# Substitutions in a Minibinder Against an HTH LytTR-Type Domain

The starting design was a 65-residue helical minibinder, set against an HTH LytTR-type domain-containing protein from Bacteroidia.

Target sequence: MSTYNIYVPTEKGKMKIDCSQILYIESSLQFTRITFVNNENLELLLTMSETEHLLFNQGFFRFNNKYLVNLKYVEVVFPSDASKVVLENGKEIFVNHNKKEELFESLRQVYDLQELA

Starting design: NKISPEQALFLVEFVAYIDKEGLLPKAFIRKQKKALVRILKRHLKQKLDEDIRRRFEEYIEYLEQ

Here is the predicted structure of the unmutated complex.
Amino acid sequence: MSTYNIYVPTEKGKMKIDCSQILYIESSLQFTRITFVNNENLELLLTMSETEHLLFNQGFFRFNNKYLVNLKYVEVVFPSDASKVVLENGKEIFVNHNKKEELFESLRQVYDLQELA
Amino acid sequence: NKISPEQALFLVEFVAYIDKEGLLPKAFIRKQKKALVRILKRHLKQKLDEDIRRRFEEYIEYLEQ
């Protein structure tokens, strides 16, 4: 599935978002924020949990309480003692040690489809 | 956000390991190898110890084969 759109509430009204352009979502105390691959930001009138639900099955992985990340844009995975990944924009995101195998399984799912093509 | 030269060397060994052991798909392995080439080339544009520079050049050759 090369394109998937969601409709999200924002202060400027409901907006159509191409999920493939989402780099990651960050949770803050007051709002949930998308960072796009072009480094532009968009604040949502949704919780992180609601956002994660909308993006179910779209190749996103919940690294921790703060970050939900599009695995399409992960480019470097560190060994277990470092417990981090690096995204295509250079951002480092730490993964809980007890989620590392789940991360590898999720990466296999996302990237195995490319090998079947 | 900055991967040190020492971390970069370590990551090349790691990607070779996960490739050999089949721990992640070939499509992702190719992606990480390309990212590591960019990282190594970025460091080569800056001041590096000569022994590290030589290892970087050897690793780039490996990564690009």

The binder's first helix lay against target Val76, Phe78 and Pro79, in and just beyond a strand. The following loop crossed the target helix bearing Phe104, Leu107, Arg108 and Tyr111, and the binder's second helix contacted both regions.

All structures and binding changes described here came from computational modeling, not measurement. Each step modified the best design so far, the incumbent, and was compared with it.

## Step 1: N1Y+L24E+K26H

Predicted binding after N1Y+L24E+K26H was much weaker, and the variant could not be placed reliably on the target. Binder Leu24, in the loop, had rested on target Phe104 and Leu107, a hydrophobic surface that would offer a carboxylate little. Binder Lys26 had contacted target Glu115, while Asn1 only grazed the target. Leu24 was a plausible source of the loss, but was not changed alone.

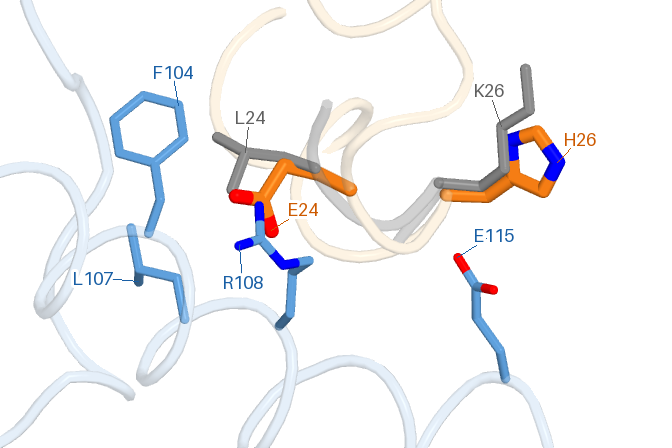
L24E and K26H overlaid on the earlier pose near target Phe104, Leu107, Arg108 and Glu115, with old side chains gray, new ones orange and target residues blue. In every panel, a dashed line is a polar contact in that particular model; the text goes by what most predictions agree on, which may be fewer bonds.

## Step 2: Q32E

The Q32E variant was predicted to bind the target far worse, with no dependable placement. Binder Gln32, in helix 2, had lain against target Val76 and hydrogen-bonded to the backbone of Val77. Glutamate has nearly the same shape, so the likely problem was its charge, which is costly to shield from water.

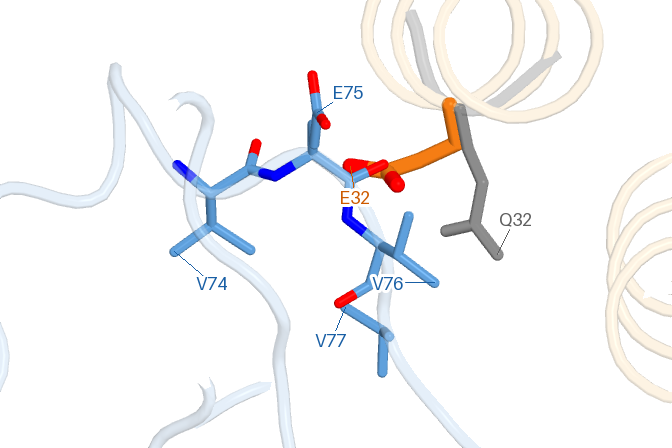
Q32E overlaid on the earlier pose beside target Glu75, Val76 and Val77.

## Step 3: L11N+L23Y+Q32K

Modeling suggested that L11N+L23Y+Q32K greatly loosened binding and left the pose unresolved. In helix 1, a polar amide replaced the leucine that had covered target Val76 and Phe78. Binder Lys32 brought a charge to the position beside Val76, and Tyr23 enlarged a loop residue whose backbone had bonded to target Arg108. Their effects could not be separated.

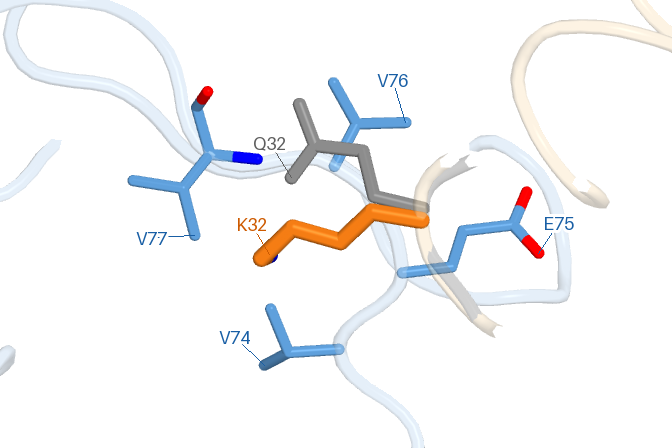
Q32K overlaid on the earlier pose beside target Glu75, Val76 and Val77.

## Step 4: K2R+L11V+A35E

Introduced into the binder, K2R+L11V+A35E severely compromised the predicted affinity, and no trustworthy complex emerged. Binder Val11 may have been too short to span target Val76 and Phe78. Binder Ala35 had sat against target Glu75, where a second glutamate would invite repulsion. The conservative change at position 2 affected only a marginal contact with target Glu92.

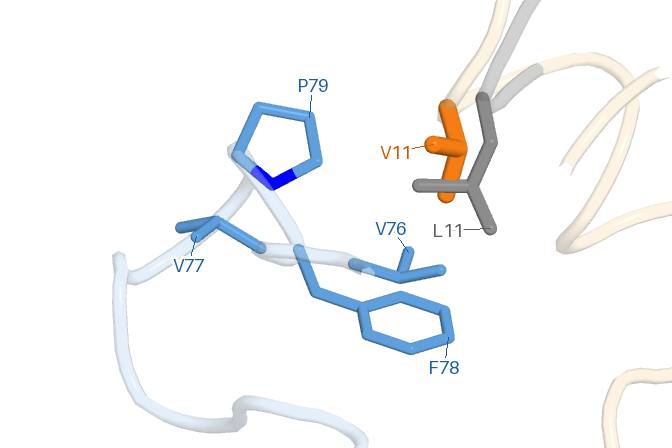
L11V with target Val76, Val77, Phe78 and Pro79.

## Step 5: Q32V

Following Q32V, the complex was predicted to be far less stable, and its geometry became uncertain. Valine added no charge, but it is shorter than glutamine, branches close to the backbone and favors helices less. It may have fitted poorly against target Val76, with nothing to compensate for giving up the hydrogen bond to Val77.

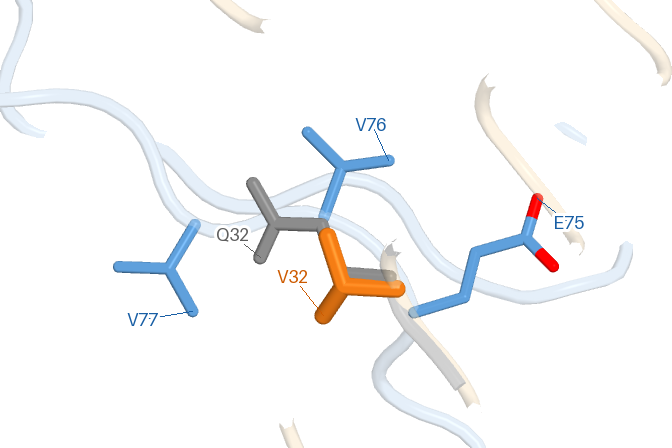
Q32V overlaid on the earlier pose beside target Glu75, Val76 and Val77.

## Step 6: P25F+A27Y+I39V

For this binder, P25F+A27Y+I39V strongly hindered predicted binding, leaving no credible docking arrangement. Binder Pro25 had nestled against target Arg108, Tyr111 and Asp112, and Ala27 against Gln114. Two aromatic rings may have crowded these sites, and losing proline may have loosened the loop. Binder Ile39 had made only slight contact with target Val76.

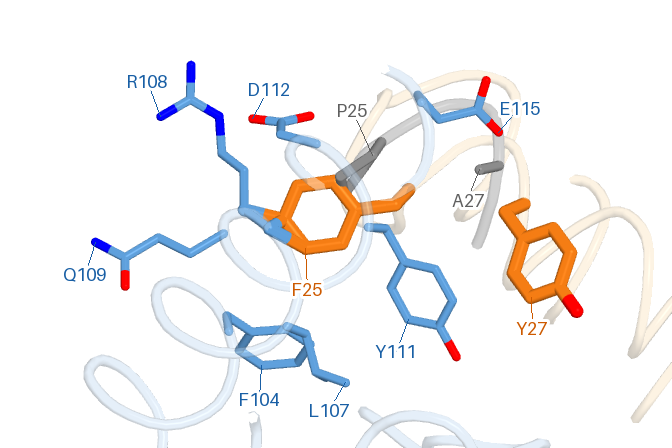
P25F and A27Y with target Arg108, Tyr111, Asp112 and Glu115.

## Step 7: F28R

Computed binding after F28R was much weaker, with no reliable pose. Binder Phe28, in helix 2, had bridged target Val74, Glu75 and Val77 on one side and Leu107 and Tyr111 on the other. Arginine probably failed to fill this largely hydrophobic site as the ring had, and its charge would be hard to bury.

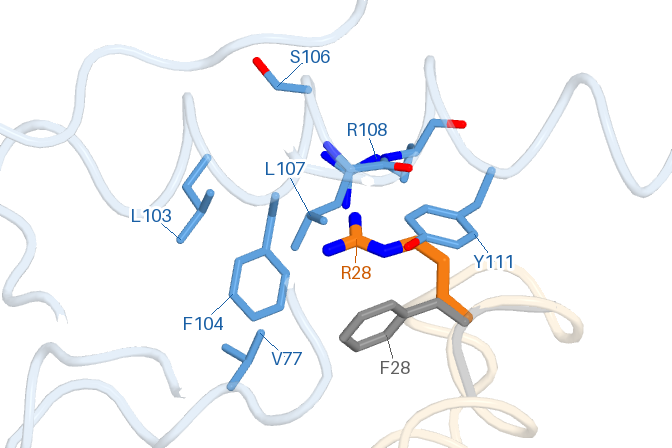
F28R overlaid on the earlier pose near target Val77, Phe104, Leu107 and Tyr111.

## Step 8: L23V+F28I+I39A

The L23V+F28I+I39A variant was expected to bind far worse and could not be positioned with confidence. Isoleucine kept binder position 28 hydrophobic but lacked the broad, flat ring that had reached both target Val77 and Tyr111. Shape might therefore have mattered, although trimming binder Leu23 and Ile39 could also have contributed.

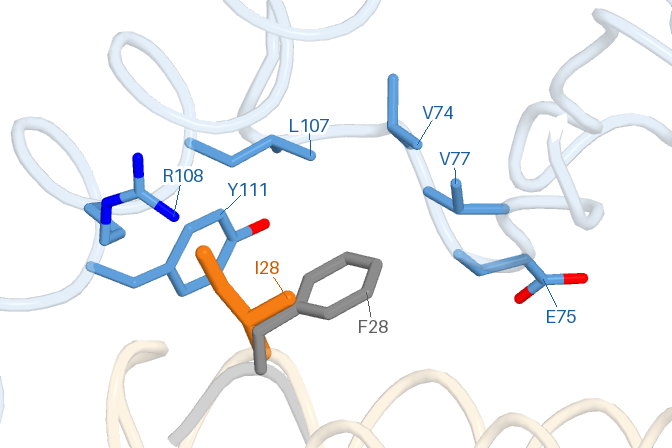
F28I overlaid on the earlier pose among target Val74, Val77, Leu107 and Tyr111.

## Step 9: I3L+F14V+L23Q

Modeling indicated that I3L+F14V+L23Q sharply loosened binding, and the placement was indeterminate. Binder Ile3 and Phe14 had both touched target Phe78, with Phe14 also covering Pro79. Valine offered much less surface to these rings. That was a reasonable explanation, but the reshaped position 3 and the polar Gln23 prevented a firm assignment.

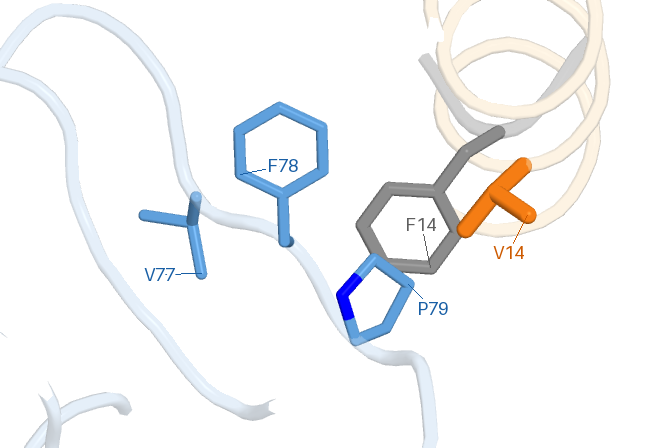
F14V with target Val77, Phe78 and Pro79.

## Step 10: K2L+L11V+K31M

In this binder, K2L+L11V+K31M gave a greatly reduced predicted affinity and no convincing pose. Binder Lys31, in helix 2, had formed a salt bridge with target Glu88 and hydrogen bonds to Tyr111 and the backbone of Lys72 and Val74. Methionine has a similar reach but lacks the ammonium group behind that network. The shortened position 11 and altered position 2 may have shared responsibility.

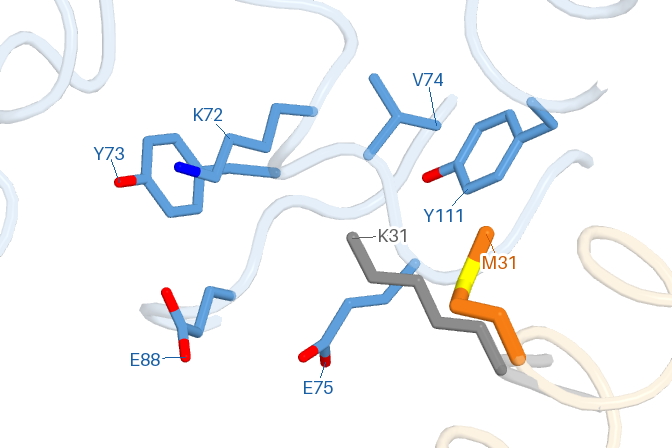
K31M with target Lys72, Val74, Glu88 and Tyr111.

## Step 11: F28Y

Following F28Y, the modeled complex was much less stable, with an unsettled orientation. The only addition was a hydroxyl on the ring that had lain among target Val74, Val77, Leu107 and Tyr111. The site presumably lacked either room or a hydrogen-bonding partner for it, so aromatic character alone appeared insufficient.

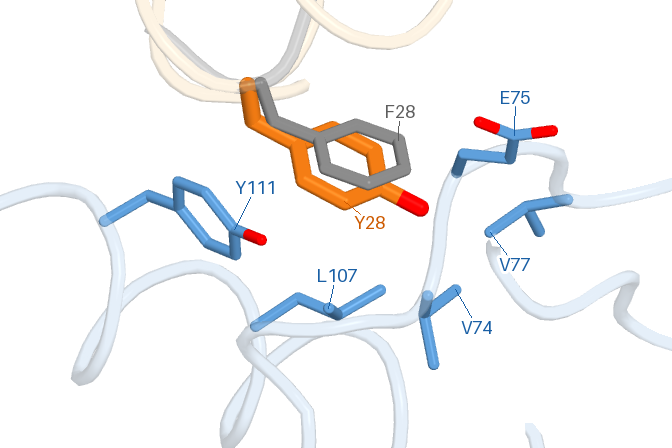
F28Y overlaid on the earlier pose among target Val74, Val77, Leu107 and Tyr111.

## Step 12: K2N+F10P+F56Y

For this binder, K2N+F10P+F56Y helped predicted binding, and the variant became the incumbent. Binder Asn2 brushed target Glu92, as lysine had. Pro10, in helix 1, gave up the contact that phenylalanine had made with target Pro79, and position 56, in helix 3, had no persistent target contact before or after. These contacts did not explain the gain, and no single substitution could be credited.

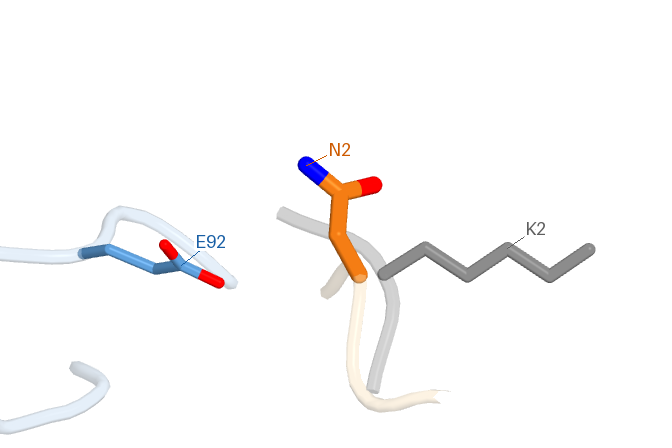
K2N with target Glu92.

## Step 13: F28R+E50P+E61A

Predicted binding after F28R+E50P+E61A was far weaker than the new incumbent's, and the pose was unreliable. Binder Glu50 and Glu61, in helix 3, had no lasting contact with the target. F28R had caused a large loss alone in step 7, so removing the ring from between target Val77 and Tyr111 was probably enough again.

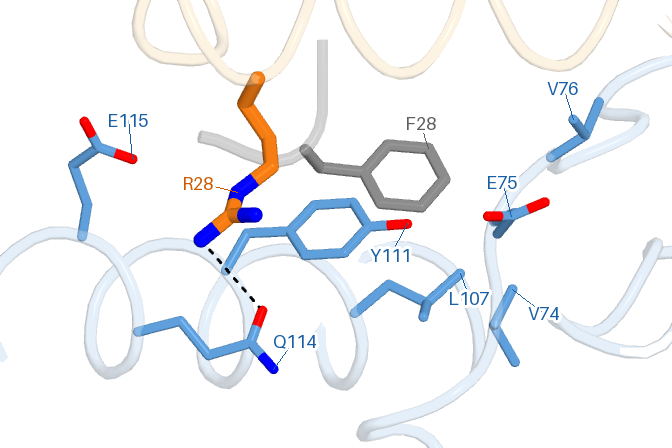
F28R with target Val74, Glu75, Leu107 and Tyr111.

## Step 14: L11K

The L11K variant was predicted to bind the target far worse. Binder Lys11 still touched target Phe78 but no longer met Val76. The binder's N-terminal loop also lost contacts, between Asn1 and target Gly90 and between Ile3 and Phe78. Leucine thus seemed to support neighboring packing as well as its own, consistent with the losses in variants carrying Asn11 or Val11.

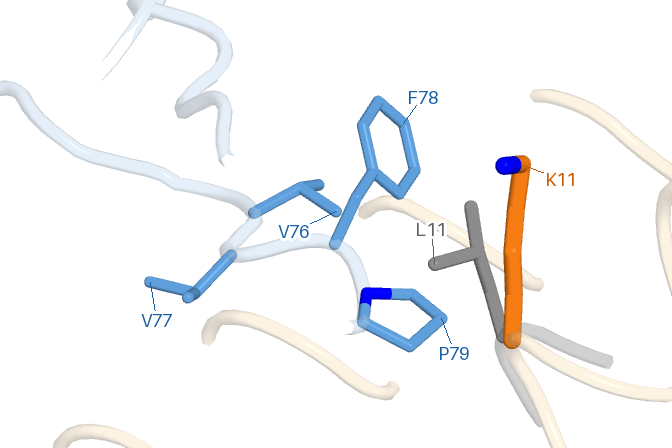
L11K with target Val76, Val77, Phe78 and Pro79.

## Step 15: F28G

Modeling suggested that F28G, relative to the incumbent, greatly loosened binding and left no well-defined complex. Glycine removed the entire side chain that had linked target Val74 and Val77 to Leu107 and Tyr111. It probably left a cavity and may also have weakened the binder's second helix.

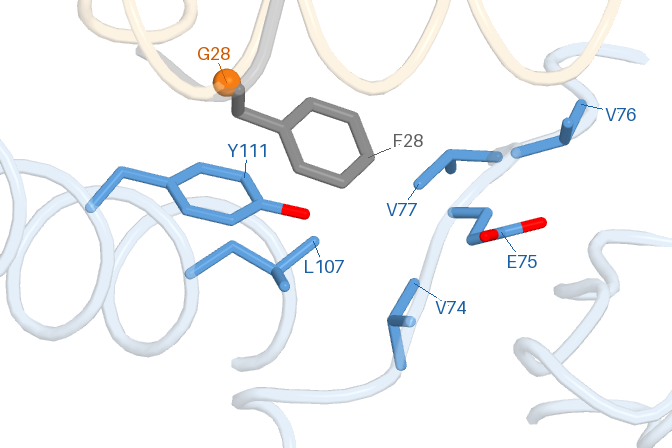
F28G with target Val74, Val77, Leu107 and Tyr111.

## Step 16: L24K+F28Y+R30Y

Introduced together, L24K+F28Y+R30Y badly compromised the computed affinity, and placement was again doubtful. Binder Lys24 put a charge where leucine had covered target Phe104 and Leu107, while Arg30 had made no regular target contact. Because F28Y alone had been strongly unfavorable, this step said little about either of the other substitutions.

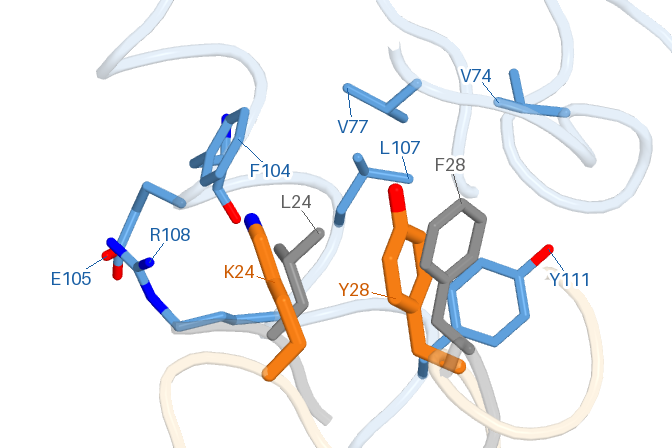
F28Y and L24K overlaid on the earlier pose near target Val77, Phe104, Leu107 and Tyr111.

## Step 17: Q32M

Following Q32M, the complex was predicted to be more stable, and this variant became the incumbent. Binder Met32 kept the packing against target Val76 but lost the hydrogen bond to the Val77 backbone. Elsewhere, binder Asn1 gained contact with target Val86.

The hydrogen bond was evidently dispensable here. Methionine, like glutamine, is long, unbranched near the backbone and uncharged, and its nonpolar end probably suited Val76 better. This reading also fitted the losses with charged glutamate, short valine and the lysine-containing variant, although those were made in the starting design.

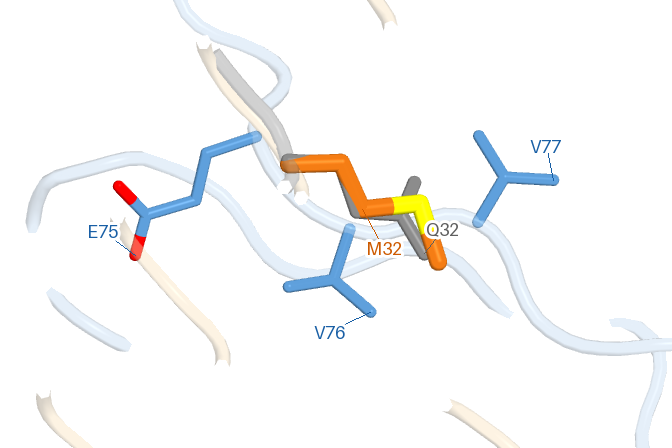
Q32M with target Glu75, Val76 and Val77.

## Step 18: F28R

For the binder carrying Met32, F28R strongly hindered predicted binding and yielded no secure pose. In the incumbent, Phe28 rested on target Val74, Glu75, Val77 and Tyr111. The improvements elsewhere had apparently not made this site any more tolerant of a charged side chain.

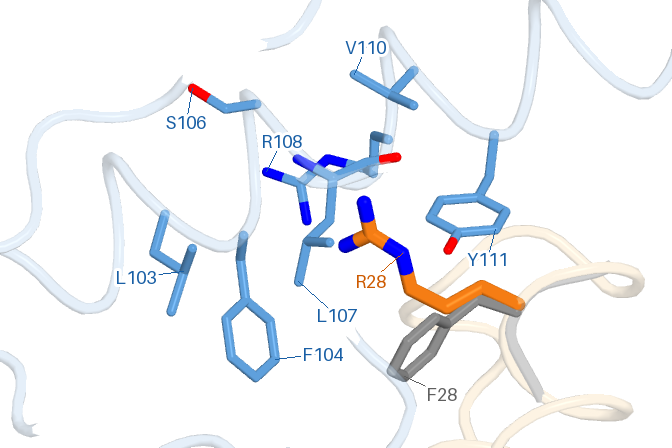
F28R overlaid on the earlier pose near target Phe104, Leu107, Arg108 and Tyr111.

## Step 19: K26Q

Predicted binding after K26Q was about the same, and the incumbent was retained. Binder Lys26, at the start of helix 2, had by then only a faint contact with target Glu115, whereas Gln26 hydrogen-bonded to it through the binder's backbone. Such a bond requires no particular side chain, and the lysine's charge seemed to have contributed little.

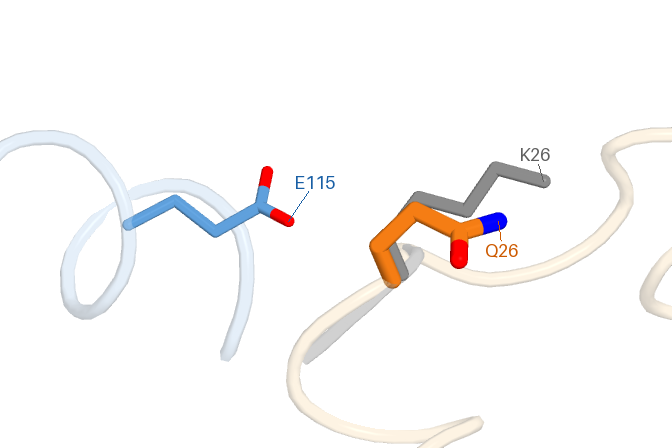
K26Q with target Glu115.

## The resulting design

The best design overall came from step 17 and carried K2N+F10P+Q32M+F56Y. Its interface was modeled with confidence, and its predicted binding was far better than that of the starting design.

Final design: NNISPEQALPLVEFVAYIDKEGLLPKAFIRKMKKALVRILKRHLKQKLDEDIRRRYEEYIEYLEQ

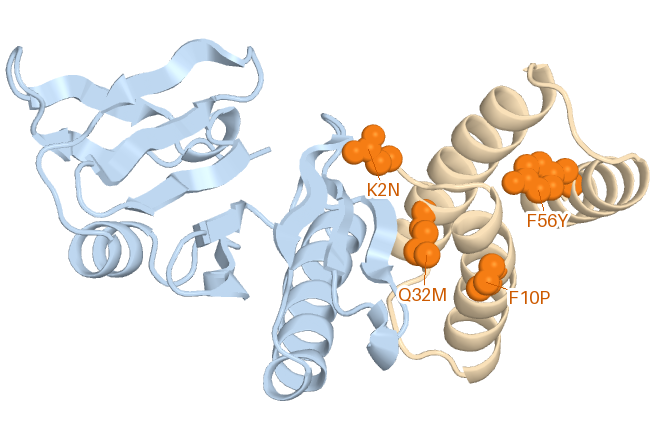
The whole final complex, with the target pale blue, the binder pale orange and the side chains that differ from the start shown as orange spheres.

## What this target wants from a binder

The predictions favored a hydrophobic interface spanning the target's strand and adjacent helix. The clearest requirement was phenylalanine at binder position 28, against target Val74, Val77 and Tyr111. Arginine, glycine and even tyrosine were each strongly disfavored there. Leucine was preferred at binder position 11, over target Val76 and Phe78. Position 32 favored a long, uncharged side chain against Val76, with methionine the best of those tried.

Other preferences were less certain because they rested on contacts and combined substitutions. The models supported keeping binder Phe14 on target Phe78 and Pro79, Leu24 on Phe104 and Leu107, and a compact Pro25 against the target helix. They also supported keeping binder Lys31, with its hydrogen bonds and salt bridge to target Glu88, and a small residue at position 35 beside Glu75. Binder Arg38 paired with Glu75 in both the starting and final designs but was never varied. Position 26 accepted glutamine, and the ring at position 10 was not essential.

Overall, the predictions argued against placing charges on the hydrophobic patches, shortening the side chains that covered them, or altering the closely fitted ring at binder position 28.